The target is the bacterial epoxyqueuosine reductase QueH.

Target sequence: MMESEETRTEHETGAAQHDTGPKAEETPTPGSAGRVLLHICCAPCAVYSVQALKAEGFEVTGLFYNPNIHPAAEYIRRRDTLLQFEAELGIKVIYKDAGYDPQIWFREVTFREANRCFHCYRIRLEKTLFIAKHGRFEYFSSTLLYSTKQKHEVIAGLARDMAADGPNRFLYRDFRVGWQEGIEKSTAMGMYRQDYCGCLYSEVERRKKEVAGRKE

Starting binder: MSLKEIFAFVDSVDPEKLMKDVEEDPELKKLAKELIKALDDEDKEKAVEILLKMLDRIGVHIAPRQEGMMANLKDIVDDAIEERKEEKKQ

Co-folded model of the target and the binder:
Amino acid sequence: MMESEETRTEHETGAAQHDTGPKAEETPTPGSAGRVLLHICCAPCAVYSVQALKAEGFEVTGLFYNPNIHPAAEYIRRRDTLLQFEAELGIKVIYKDAGYDPQIWFREVTFREANRCFHCYRIRLEKTLFIAKHGRFEYFSSTLLYSTKQKHEVIAGLARDMAADGPNRFLYRDFRVGWQEGIEKSTAMGMYRQDYCGCLYSEVERRKKEVAGRKE
Amino acid sequence: MSLKEIFAFVDSVDPEKLMKDVEEDPELKKLAKELIKALDDEDKEKAVEILLKMLDRIGVHIAPRQEGMMANLKDIVDDAIEERKEEKKQ
């Protein structure tokens, strides 16, 4: 599986550009911009993000790695939704199901619960970069950059910091410009959606009144 | 937002030790008071500067080039300012 996602034409990266280099076209040749490993937090977040990257000529491979999603039933539902829609999105996705271990996530956020999202972003971006390096992807990015409800500058800054020492380049795109389009398209496609990021703490926050009952 | 919560993002900071250090270290105690004033004044840049000094004194050095850590610190300051504004309304 991993090998097939790495087998792209070696000349799409511009190795054949020594003489004249191709001029930019309004509709780029598929894959001409290079290979990107795109971390996917959930299927709805991938709709606009994948479309935007493919329109720029990137060959996109997804990575589903989200140890923050609890309980396991919710993890399975979100993973299976992405599986269901891969063909319609026009991508292949690497699933790190064997690496799903809630203990790893909880150990990263214990005693830091007020700032847990920073650590949650970090561990997911670190895994993405690690896989991008071993899969020889030229770029990596994340659908975390699509959400208007996430700490966008923290996500981008972490990714830039991680990439500073290596050959894999962080591909920054402000996917938030497609927020409304992504909602409309994912809804029309019938994707499973939730109104929280998937972690236990965010679920409690979302359902605070339902859990605690009425408070005077 | 408490000092424990503000410093929760730093892996090497023990919250209970931090609170003890602030009470026992005159310079940290001074900086903590200055931090509260900067937050009440909604002076984000000053608050970030003070937090960096406090971290440095306890052995945690954050370089300005660490964009993710710096962005996170600024975000924490923004949240602390908003929380203090809500507390003043009560």

Every structure and binding outcome here is a computational prediction, and none comes from an experiment.

The first step is G68E, in helix 5 of the binder, and the variant is predicted to bind far more loosely than the starting design. G68 makes a backbone hydrogen bond to target D161, whereas with glutamate the binder has no reliable placement. Presumably the helix lies too close to admit a side chain, and an acid beside D161 may add repulsion.

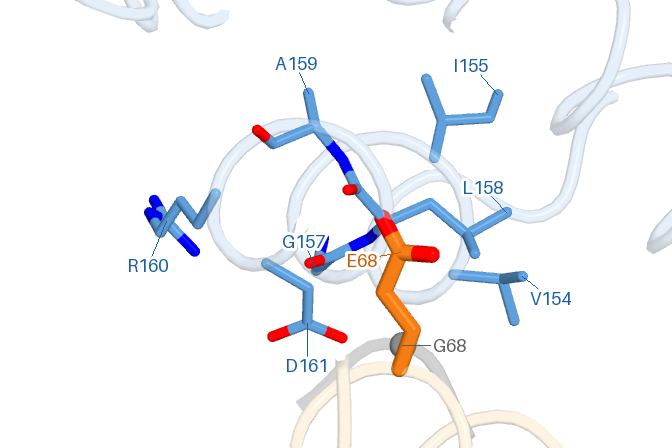
G68E overlaid on the earlier pose near target G157, L158 and D161, with the old side chain gray, the new one orange and target residues blue. In every panel, a dashed line is a polar contact in that particular model; the description keeps to bonds found in a majority of the models.

With F9I, in helix 1, the modelled association is on par with the running best, so F9 stays. Both side chains rest against target N115, which suggests that this contact does not need an aromatic ring.

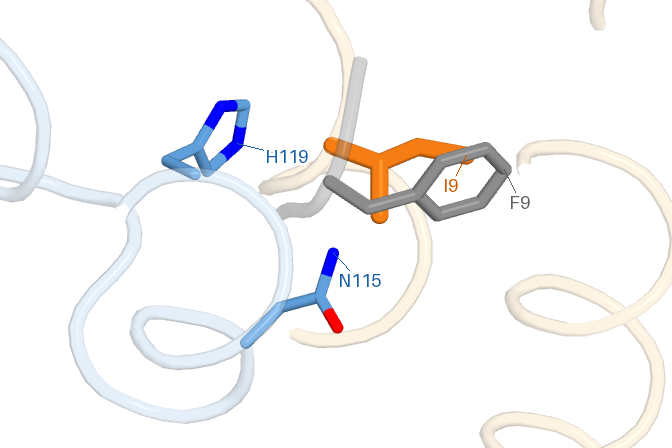
F9I beside target N115 and H119.

Pairing F9A with E67T, in helix 5, weakens predicted binding. A9 still touches target N115 and adds a backbone hydrogen bond to it. T67 hydrogen-bonds to target D161 and the G157 backbone, but gives up the glutamate's packing on G157 and its salt bridge to target R160. The new bonds apparently do not repay what the longer side chains provide, though either edit could be responsible.

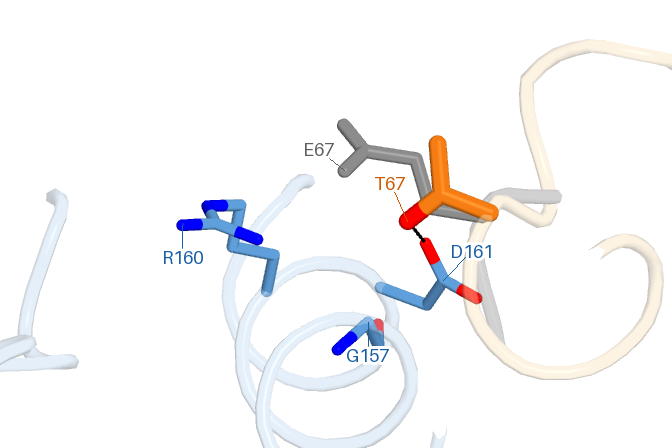
E67T with target G157, R160 and D161.

G68Q appears highly detrimental to computed binding. The glycine's backbone bond to target D161 gives way to a complex with no well-defined arrangement. Glutamine is neutral, so charge alone is unlikely to explain the glutamate result.

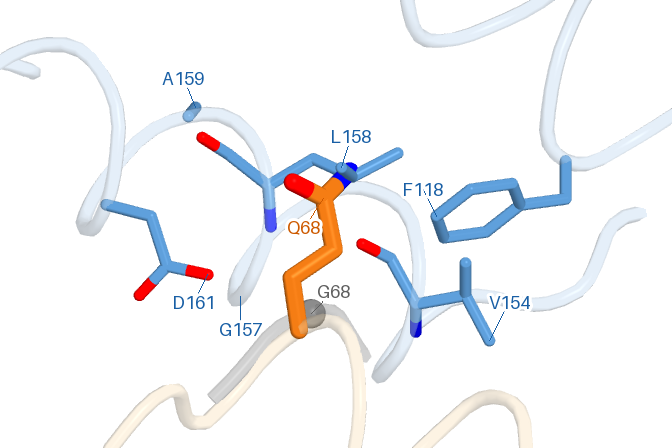
G68Q overlaid on the earlier pose, among target F118, V154, G157, L158 and D161.

For G68L, the predicted verdict is strongly unfavorable. Leucine might seem a match for the target's nearby F118, V154 and L158, yet no dependable docking replaces the glycine's approach to D161. Acidic, polar and hydrophobic side chains all fare alike, which points to a lack of room.

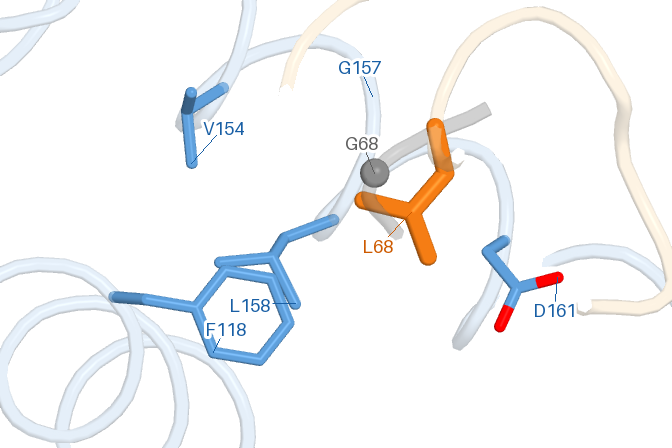
G68L among target F118, V154, G157, L158 and D161.

Combining D11Y, in a binder loop, with N72V, in helix 5, gives a loss in predicted affinity. Y11 forfeits the salt bridge to target R112 and finds no lasting partner, while V72 keeps the asparagine's contacts with target F118 and V154.

The surrounding interface shifts too. Binder F9 reaches target H119, and binder G68 and M69 gain backbone hydrogen bonds to target G157 and D161, respectively. Meanwhile binder E67, M69 and A71 lose their respective packing against target G157, F118 and E153. The cost cannot be assigned to either edit alone.

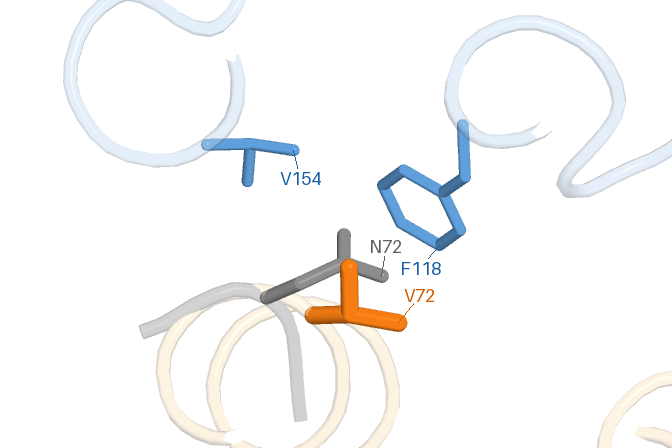
N72V against target F118 and V154, with the old binder overlaid on the new pose.

A71V, in helix 5, is expected to leave the binder much looser than the running best. The alanine's methyl group sits against target E153 and V154, and with valine the complex becomes uncertain. A branched side chain probably crowds this spot, and valine is also a poorer helix former.

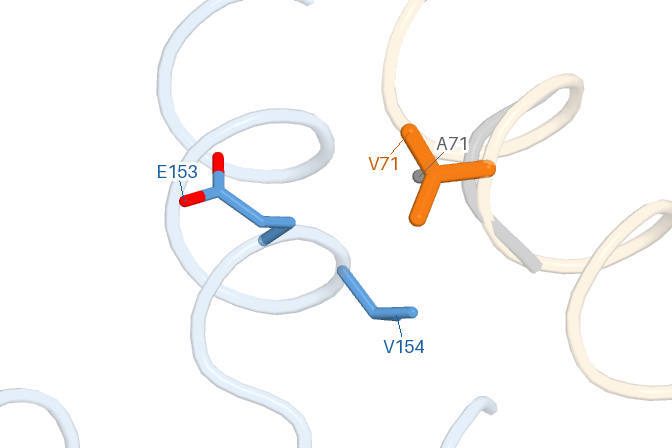
A71V beside target E153 and V154.

For the binder carrying A71Q, modelled association is heavily disfavored. Glutamine is flexible and comfortable in helices, but it yields no credible arrangement in place of the alanine's fit against target E153 and V154. Size is therefore the simplest explanation for both substitutions.

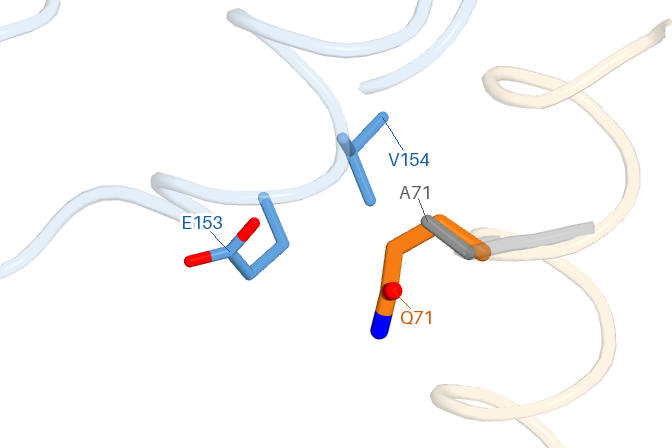
A71Q overlaid on the earlier pose, beside target E153 and V154.

E67Q strengthens predicted binding and becomes the running best. The glutamate forms a salt bridge with target R160 but also sits close to the negative charge of target D161. Glutamine keeps the packing on target G157 and the backbone bond to D161, and now lies against R160. Binder D11 also gains packing on target R112. Relief of repulsion seems to be worth more than the salt bridge, and glutamine preserves a reach that the earlier threonine lacks.

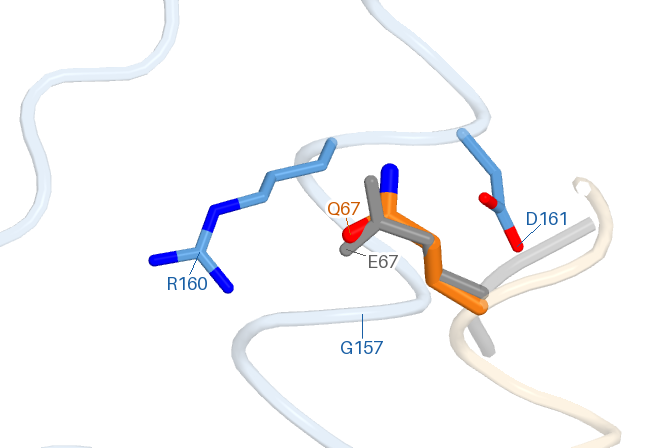
E67Q with target G157, R160 and D161.

On this background, F9S looks very harmful to computed binding. In the running best, F9 leans on target A114 and makes a backbone hydrogen bond to target N115. Serine keeps only the hydrogen bond, and binder D11 loses its packing on target R112. A small polar side chain probably covers too little of this target loop.

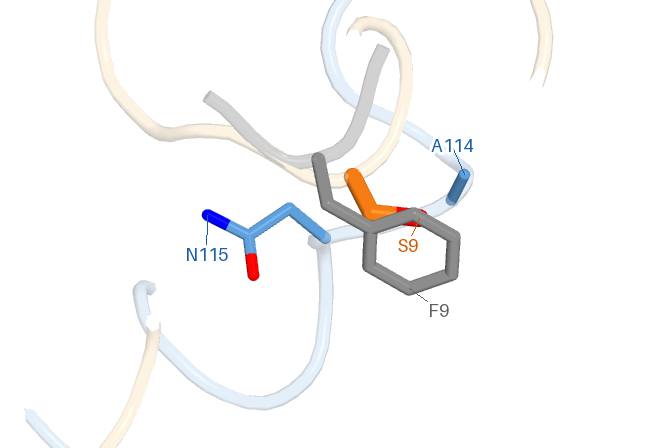
F9S beside target A114 and N115.

For F9R together with I58V, in helix 4, the prediction is favorable, and both edits are carried forward. R9 retains the contacts with target A114 and N115, plausibly using its long aliphatic stem in place of the ring. Neither residue at binder position 58 has a persistent target contact, and binder D75 recovers the salt bridge to target K151 seen in the starting design. The contacts do not reveal which edit brings the gain.

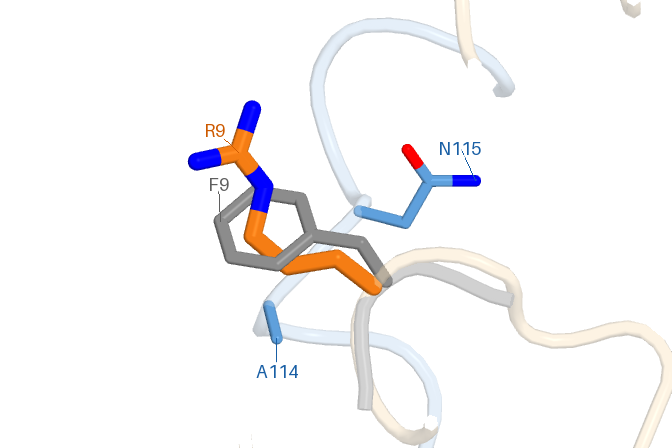
F9R beside target A114 and N115.

R9D with A71V brings a large loss in predicted affinity. R9 rests on target A114, and A71 on target E153 and V154, but the double variant has no trustworthy placement. A71V alone is already disruptive in the starting design, so this step says little about aspartate at position 9.

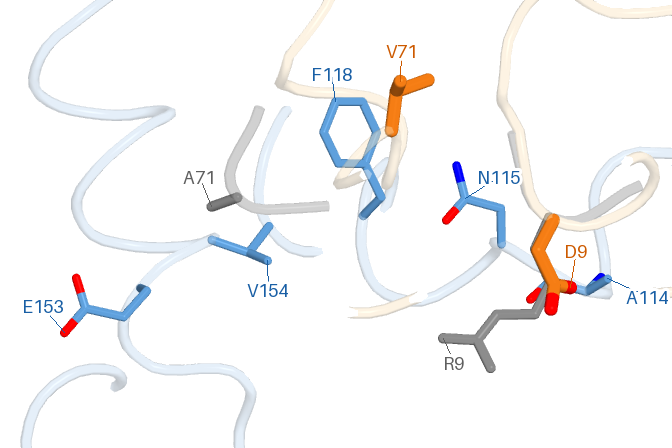
R9D and A71V overlaid on the earlier pose, with target A114, N115, F118, E153 and V154.

With M69K, in helix 5, the binder is predicted to be far looser than the running best. Methionine nestles against target F118, while lysine only grazes F118 and D161. Binder D11 also loses its hydrogen bond and packing with target N115. The aromatic ring seems to prefer a hydrophobic partner to a charged one of similar length.

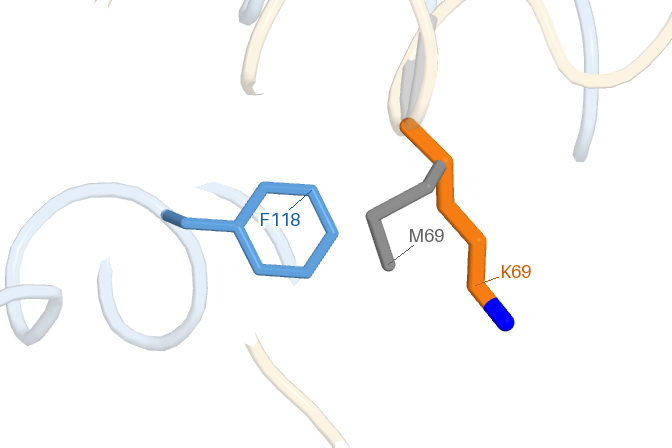
M69K beside target F118.

For the binder carrying D11K and, in helix 5, D79F, computed association is strongly disfavored. By now D11 forms a salt bridge with target R112 and both packs against and hydrogen-bonds to target N115 and H119, whereas D79 only brushes target K151. The variant has no convincing docked position. Reversing the charge beside R112 is the likelier cause, though the edits are not tested separately.

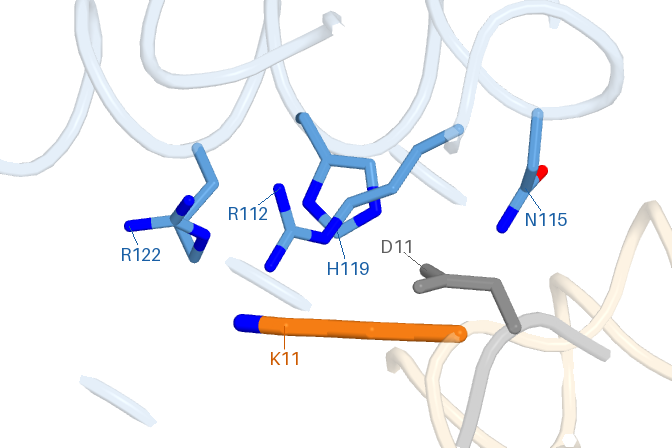
D11K among target R112, N115, H119 and R122.

D75S, in helix 5, strengthens modelled binding and joins the running best. The aspartate's packing and salt bridge with target K151 are replaced by a hydrogen bond to the same lysine. That exchange does not obviously explain a gain, although a neutral side chain may cost less to desolvate.

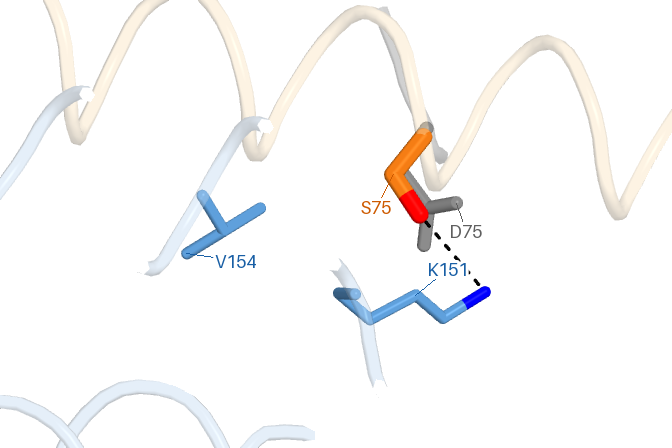
D75S with target K151 and V154.

G68W appears severely detrimental to predicted binding. Where glycine bonds through its backbone to target D161, tryptophan leaves the binder without a settled position. This fits the idea that the close approach leaves no space for bulk.

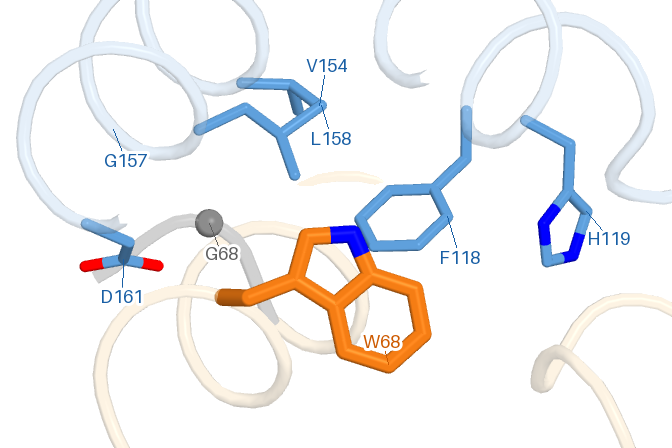
G68W overlaid on the earlier pose, among target F118, H119, V154, G157, L158 and D161.

S75Y gives essentially no change in predicted affinity, so S75 stays. In place of the serine's hydrogen bond, tyrosine lies against target K151 and V154 and hydrogen-bonds to the backbone of target H152 and E153. However, binder D79 loses the salt bridge it now makes with K151, which may cancel the benefit.

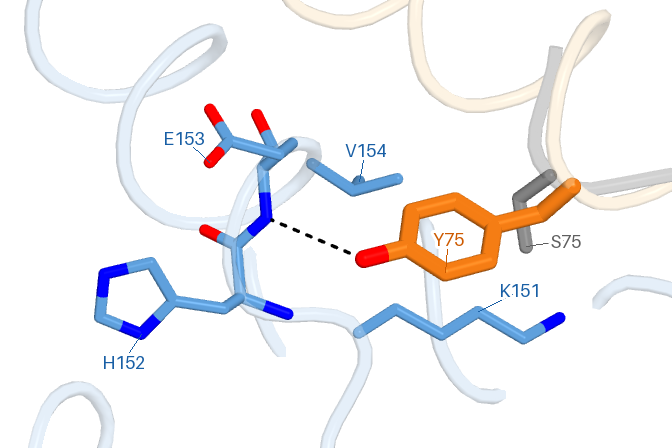
S75Y with target K151, H152, E153 and V154.

The best design overall carries F9R, I58V, E67Q and D75S. It is predicted to bind far better than the start, with a confidently modelled interface.

Final binder: MSLKEIFARVDSVDPEKLMKDVEEDPELKKLAKELIKALDDEDKEKAVEILLKMLDRVGVHIAPRQQGMMANLKSIVDDAIEERKEEKKQ

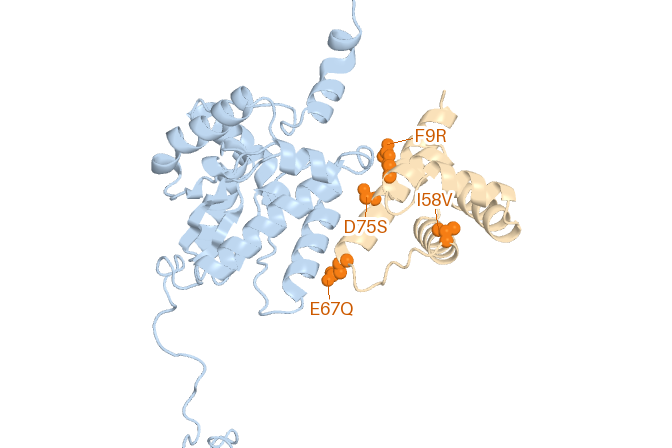
The whole final complex, with the target pale blue, the binder pale orange and the side chains that differ from the start as orange spheres.

The predictions favor a binder whose helix 5 lies close against the target's helical stretch from E153 to D161. That means glycine at binder position 68 and alanine at 71, where every larger replacement tried is heavily penalized. Position 67 does best with neutral glutamine, which reaches target R160 without putting an acid beside D161. Target F118 is covered by binder M69, where lysine should be avoided, and by N72, which also hydrogen-bonds to target N115. Near target K151, serine at binder position 75 is preferred to aspartate and tyrosine does about as well, with D79 supplying the salt bridge in the serine design.

At the target loop bearing R112, A114 and N115, the predictions favor a substantial side chain at binder position 9. Phenylalanine, isoleucine and arginine are all accommodated, while serine is costly. Binder D11, which reaches target R112, N115 and H119, looks worth keeping, although its replacements are seen only alongside other edits.